Side-chain recognition between a minibinder and a GIY-YIG nuclease family protein

The target was a GIY-YIG nuclease family protein from Microbacteriaceae.

Target sequence: MRLEIEWTRAGFERLGFVGWKTFGALESRDLPPRHGVYVVVREPGPRPVFLVESVGGLHKRKALTVGVDVLETAWGDNAEVVYVGKAGGKHGLRDRLWDYARQGRGRSAGHAGGRFVWQLPSSEALLVGWRATEDLDVGDVEEALLALHIEQFGRRPFANMKDGYKMAPNDARRFLADAFAQ

Starting binder sequence: NLEDFTEEEIEEMLQFNRVVLKLYLESEGLKGVYSEEEIEKMTKAMFEINPEKYSSEELSKIVFGR

The two are predicted to dock like this:
């Protein structure tokens, strides 16, 4: 069966993503200490009015704020999934997502990716869903997801920074179908 | 100070600036005006700054000296 990804919370629930806590409610103990991938979801609504200044804490002593015109250009109509991330370090999803959540609370944190989300209004209400990937390479899973997003929408998710993808869409589809087999 | 960052951290900062630069140029109606080589030169020349803080004229001066 050909894998089709619905880029919503419900679609990712069918792919085995769990958690679905807001950044504001997320705590370290909610998060498994395992390698995995995650998505950030903004529920459907009107086009956002971006904040002039980021609410995120500093990263490497630099403010996260970017210009609203940049954010407007990055924004994709009807996109619910605004970021796809991976967690392959020590303690996996626990460390990675806790860093990300702390960044949104104004603390300096080591989460380099997904910084645009902190200029969305009410970013603390963004939903986070995650999936442990067991023995799969988290980079490969992330790349496959991004490849399919680009195939479907013609662009990467709003807050993703990766240029160029190594995986062709048909290869990504086969890889994820095997990886997420139910 | 660049000596405080790993090569990986520098690459992440460079990639962030490259993406912001491309988005900024697109917001100014300049999508596709500069080659990838020119974009990379601008990105490297502006490594430690946010390119959105410059007008298209200022960016041209940085890259082309005019």
């Amino acid at each position: 069966m050909r894998l089709e990804i619905e880029w919503t919370r419900a679609g990712f629930e069918r792919l085995g993503f769990v958690g679905w806590k807001t950044f504001g409610a997320l705590e370290s103990r909610d998060l498994p200490p395992r390698h995995g991938v995650y998505v950030v979801v903004r529920e459907p609504g009107p086009r956002p009015v971006f904040l002039v200044e980021s609410v995120g804490g500093l990263h490497k002593r630099k403010a996260l704020t970017v210009g609203v015109d940049v954010l407007e250009t990055a924004w994709g109509d009807n996109a619910e999934v605004v970021y796809v991330g991976k967690a392959g370090g020590k303690h996996g999803l626990r460390d990675r997502l806790w860093d990300y959540a702390r960044q949104g609370r104004g603390r300096s944190a080591g989460h380099a990716g997904g910084r645009f989300v902190w200029q969305l209004p009410s970013s603390e209400a963004l939903l986070v869903g995650w999936r442990a990937t067991e023995d799969l390479d988290v980079g490969d899973v992330e790349e496959a997801l991004l490849a399919l997003h680009i195939e479907q929408f013609g662009r990467r998710p709003f807050a993703n920074m990766k240029d160029g993808y190594k995986m062709a869409p048909n290869d990504a589809r086969r890889f994820l179908a095997d990886a997420f087999a139910q | 100070n660049l000596e405080d960052f790993t090569e990986e951290e520098i690459e992440e900062m460079l990639q962030f600036n490259r993406v912001v630069l491309k988005l900024y140029l697109e917001s100014e109606g300049l999508k596709g005006v500069y080659s990838e080589e020119e974009i990379e030169k601008m990105t490297k020349a502006m490594f430690e700054i946010n390119p959105e803080k410059y007008s298209s004229e200022e960016l041209s001066k940085i890259v082309f000296g005019r």

All structures and binding outcomes described here were predicted by computation, and none was measured in an assay.

The L23I/E52K mutant of the binder was compared with the starting design, and its predicted binding was far worse. In the binder's first helix, L23 had nestled among target V70, T73, A74 and F116, whereas loop residue E52 had only grazed target T65. The mutant could not be placed reliably, and the comparison did not separate the two mutations.

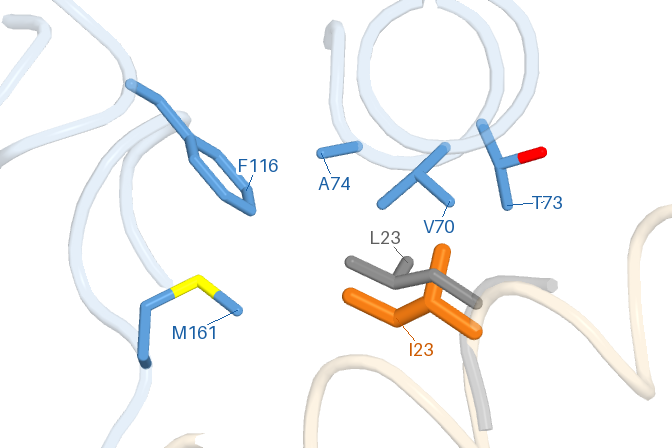
L23I near target V70, T73, A74 and F116, with the old side chain gray, the new one orange and target residues blue. The close-ups each come from a single predicted structure, whose polar contacts are dashed; the description keeps to bonds found in a majority of the models.

For E9R, the verdict was a large predicted loss. E9, in the binder's first helix, had formed a salt bridge with target K60. Arginine would set one positive charge against another, which probably explains why no convincing bound arrangement emerged.

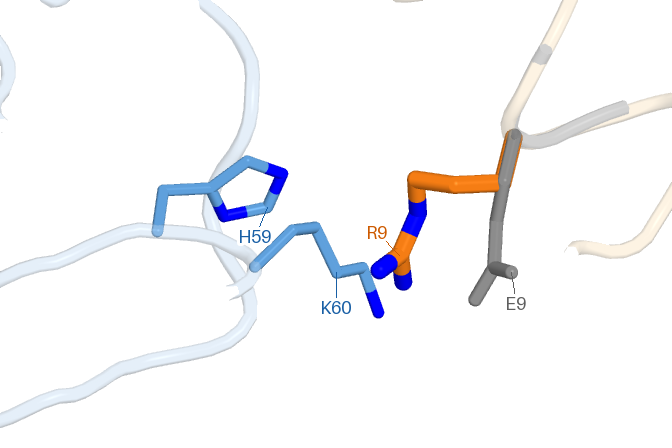
E9R laid onto the earlier pose, beside target H59 and K60.

With V19L, predicted binding went down. The binder's valine had rested against target M161, and leucine reached target F116 as well. However, binder Q15, one helical turn away, lost its hydrogen bond to the M161 backbone, suggesting that the extra bulk disturbed the neighboring fit.

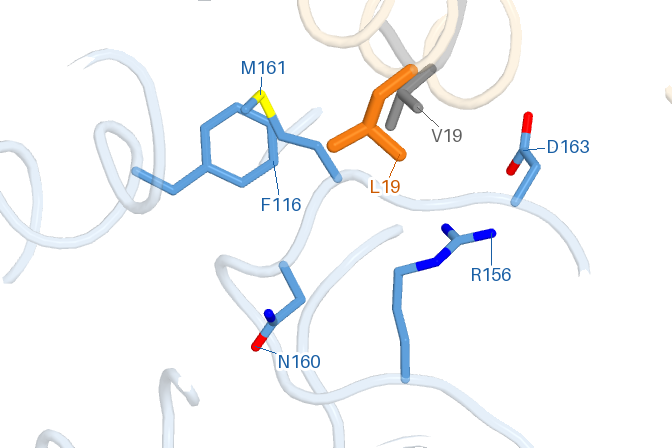
V19L among target F116, R156 and M161.

F16Q and L23M were evaluated together, and the prediction was strongly unfavorable. Binder F16 had lain against target V66, R115, F116 and M161, sharing F116 with binder L23. The mutant had no dependable binding position. Trading the ring for a polar amide, or leucine for a more flexible chain, could each have weakened this largely nonpolar contact.

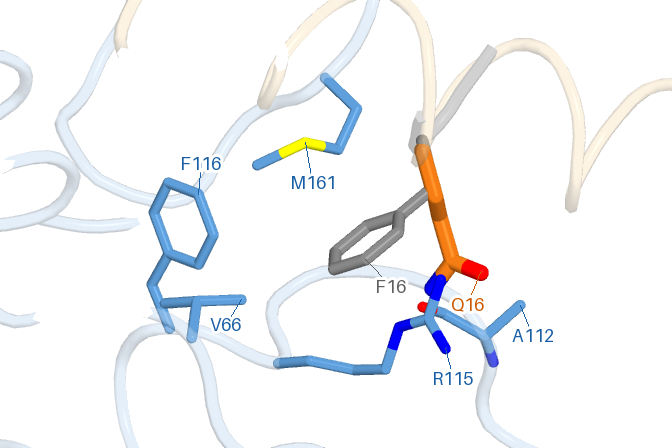
F16Q laid onto the earlier pose, with target V66, R115, F116 and M161.

The D4Q mutant was judged equivalent to the starting design in predicted binding and was not kept. The aspartate, in the binder's opening loop, had only brushed target R61, and glutamine made no lasting contact, so there was apparently little to lose.

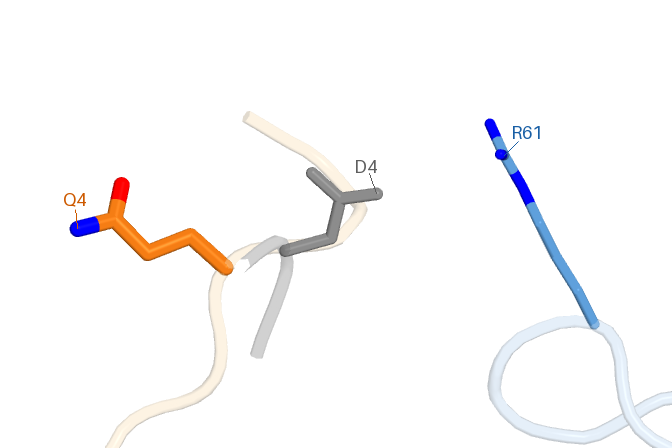
D4Q beside target R61.

For E52K alone, the computed verdict was neutral, and the starting design was retained. Glutamate had skimmed target T65, and lysine skimmed T65 and G67. This tolerance pointed to L23I as the cause of the earlier paired loss, perhaps because isoleucine, branching closer to the backbone, fitted the site poorly.

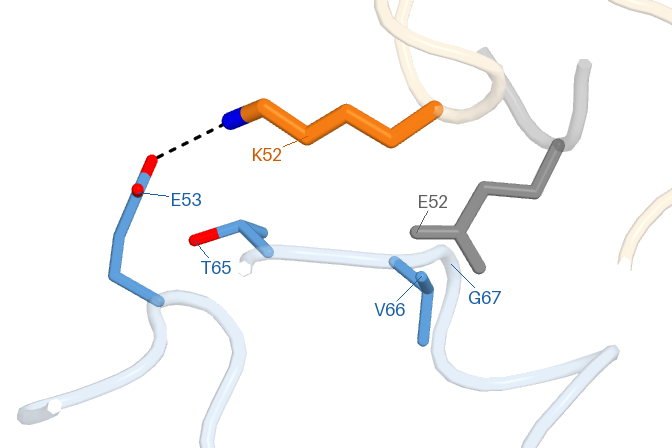
E52K near target T65, V66 and G67, with the old binder laid onto the new pose.

With K22Y, predicted binding fell. K22, on the binder's first helix, had just reached target D163, while tyrosine found no stable partner. Opposite charges attract even without close contact, so the lysine may have contributed more than its light touch implied.

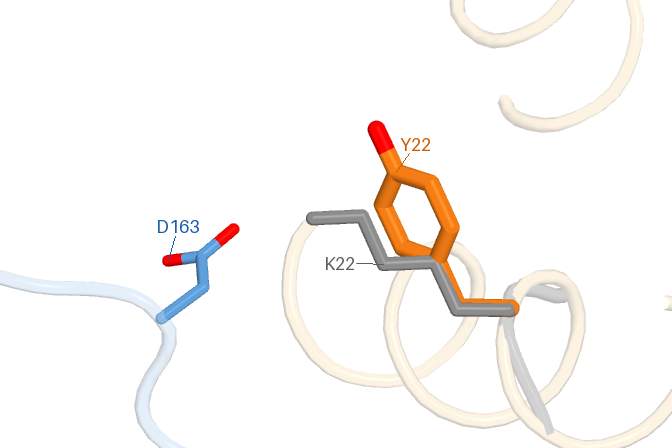
K22Y beside target D163.

F5Y and M13E were assessed together, and the prediction was favorable. Binder Y5 leaned on target K60 as phenylalanine had. In the first helix, M13 had scarcely met target K62, but E13 formed salt bridges with target K62 and R115. The backbone of binder D4 gained a hydrogen bond to K60, and binder Q15 and P51 settled against target M161 and K62, respectively. Charge pairing was a plausible cause, although neither mutation was tested alone. Both were carried forward.

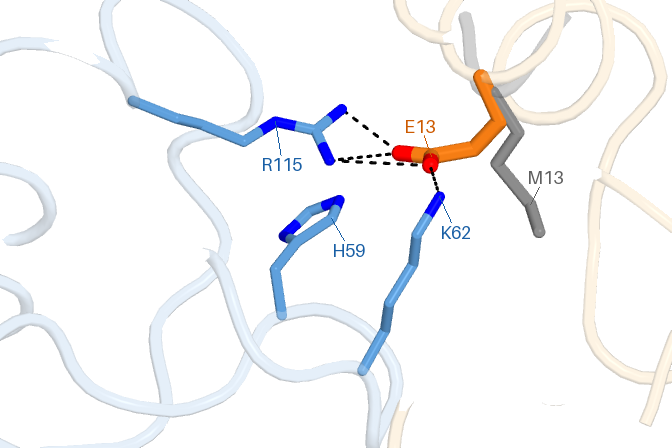
M13E with target H59, K62 and R115.

The K53S mutant was compared with this new best design, and its predicted binding was far better. The binder's loop lysine had made no lasting contact, and serine only grazed target K62, A63 and T65. The larger changes lay around it: binder N50 and Y54 gained hydrogen bonds to target K62, and the backbone of binder E52 bonded to that of target A63. Binder F16 lost its packing against target V66, as did binder P51 against K62. Removing a long, positive side chain may have let the loop settle against this basic stretch of the target. K53S joined the best design so far.

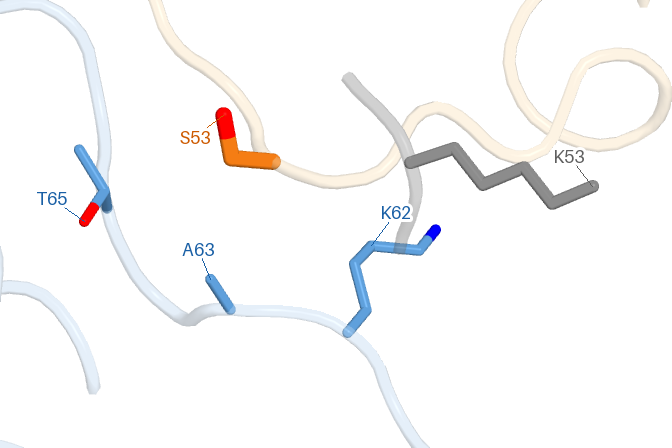
K53S near target K62, A63 and T65, with the old binder laid onto the new pose.

For P51Y, the verdict was a predicted loss. Either residue made only glancing contact with target K62, but binder Y54 no longer lay against target V66. Proline restricts the backbone and may have held the binder's loop in a useful shape.

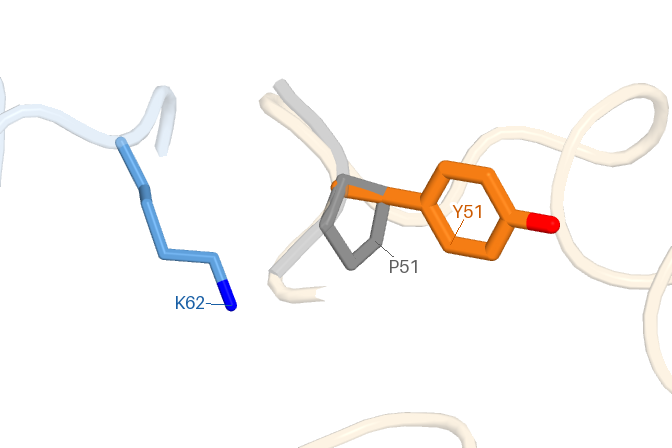
P51Y beside target K62.

With Q15T and P51N, predicted binding went down. The shorter threonine still touched target M161 but lacked the hydrogen bond to its backbone, while asparagine merely brushed target R61. Binder N50 and E52 lost their hydrogen bonds to the target, and new packing, including binder F16 and V20 against target V66, apparently did not compensate. Either mutation could have been responsible.

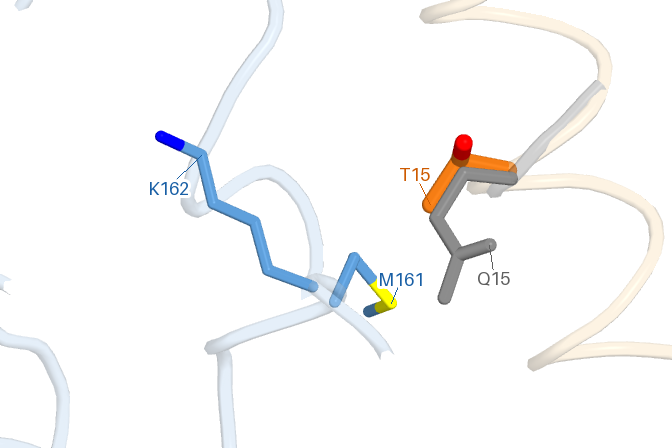
Q15T with target M161 and K162.

E13D and Y24N were evaluated as a pair, and the computed effect was strongly unfavorable. The shorter aspartate kept the salt bridge to target R115 but not to K62, while binder N24 touched target V70 as tyrosine had. The binder shifted, and its N50, E52 and Y54 lost their hydrogen bonds to target K62 and A63. Reduced reach at position 13 or the missing ring at 24 might have caused the movement.

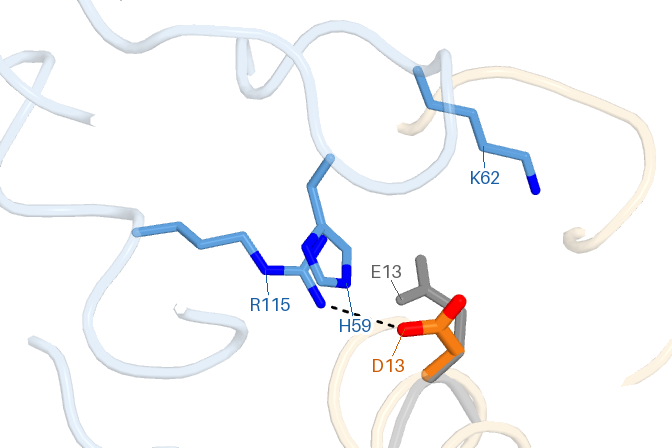
E13D with target H59, K62 and R115.

The E13M/S55A mutant was predicted to bind far worse than the best design so far. Methionine gave up the salt bridges to target K62 and R115, and alanine lost serine's faint contact with target T65, V66 and G67. Binder D4 also released target K60 and R61, and binder E52 its bond to target A63. This again suggested a role for E13, without excluding one for S55.

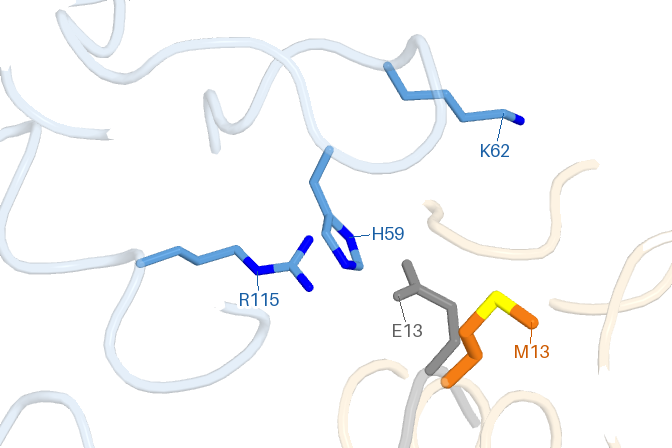
E13M with target H59, K62 and R115.

For V19A, the computed verdict was neutral, and valine stayed. It had contacted target R156 and M161, whereas alanine reached only M161. Taken with V19L in the starting design, this suggested that the position tolerated shrinking better than enlargement.

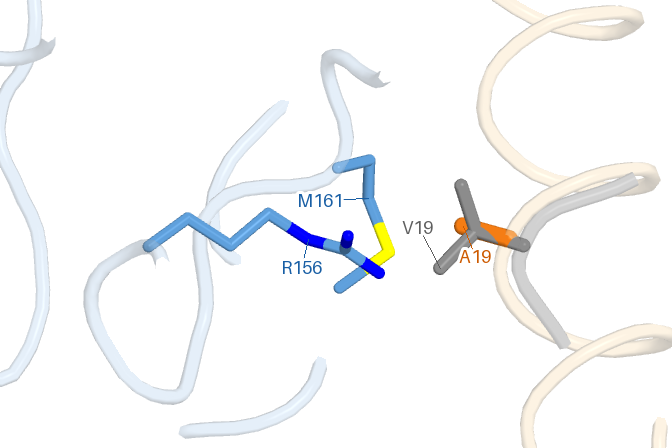
V19A beside target R156 and M161.

With N50Q and E52D, predicted binding stayed put, and neither was adopted. Binder Q50 preserved the hydrogen bond to target K62, and D52 the backbone bond to target A63, as might be expected of an amide replacing an amide and an acid an acid. A new hydrogen bond from binder Y5 to K62 brought no evident benefit.

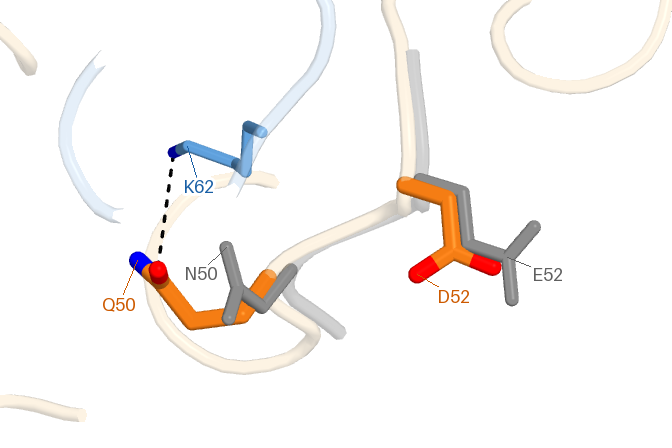
N50Q and E52D near target K62.

S55D and S56W were assessed together, and the prediction was strongly unfavorable. These serines, where the binder's loop entered its third helix, had lightly touched the target from T65 to D69. Neither replacement held a contact, and the loop's hydrogen bonds to target K62 and A63 disappeared, although binder E12 gained packing against target A112. Added bulk or charge may have prevented a close approach.

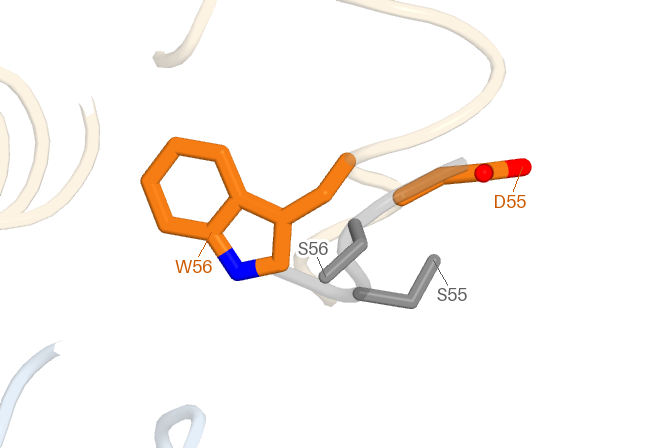
S55D and S56W, with the old binder laid onto the new pose.

The single E52D mutant was judged equivalent in predicted binding and was set aside. The bond to target A63 survived, presumably because it used the backbone. Binder Y54 lost its hydrogen bond to target K62 and its packing against V66, while binder E13, P51 and S53 gained contacts with target H59, K62 and T65, respectively.

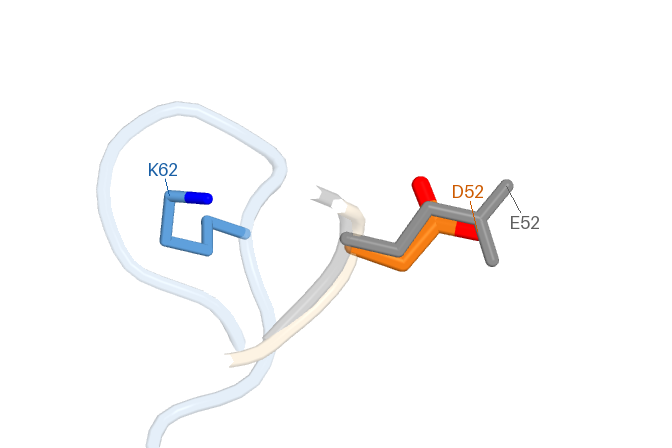
E52D near target K62.

For S27Y, the verdict was a large predicted loss. Both side chains lay against target D69, but with tyrosine, binder V19 and Y24 parted from target R156 and V70, and binder N50 lost its bond to target K62. The large ring may have pushed the first helix out of its seat.

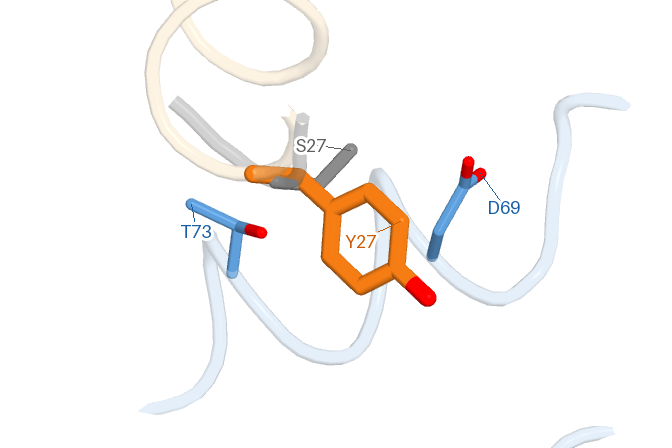
S27Y beside target D69 and T73.

The best design overall carried F5Y, M13E and K53S. It had a confidently modelled interface and was predicted to bind far better than the starting design.

Final binder sequence: NLEDYTEEEIEEELQFNRVVLKLYLESEGLKGVYSEEEIEKMTKAMFEINPESYSSEELSKIVFGR

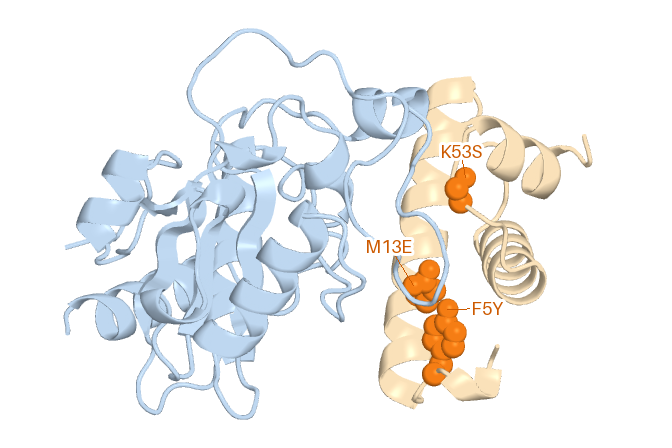
The final complex, with the target pale blue, the binder pale orange and the side chains changed by F5Y, M13E and K53S as orange spheres.

The predictions favored a binder whose first helix presented a nonpolar face, made of F16, V19, V20 and L23, to target V70, F116 and M161. Leucine appeared preferable to isoleucine at 23, a small side chain sufficed at 19, and Q15 supplied a hydrogen bond to the target backbone. Acidic residues complemented the target's basic ones, with binder E9 meeting K60 and binder E13 spanning K62 and R115, although position 13 was only ever changed alongside another.

They also favored serine over lysine at binder position 53 and proline at 51, in a loop where N50, E52 and Y54 hydrogen-bonded to the target between K62 and G67. Position 52, which bonded through its backbone, tolerated substitution. The changes to avoid were a positive charge at 9, added bulk at 19 or 27, tyrosine in place of K22 or P51 and, on the weaker evidence of paired mutations, a polar residue at 16, a shorter or uncharged one at 13, and large or charged ones at 55 and 56.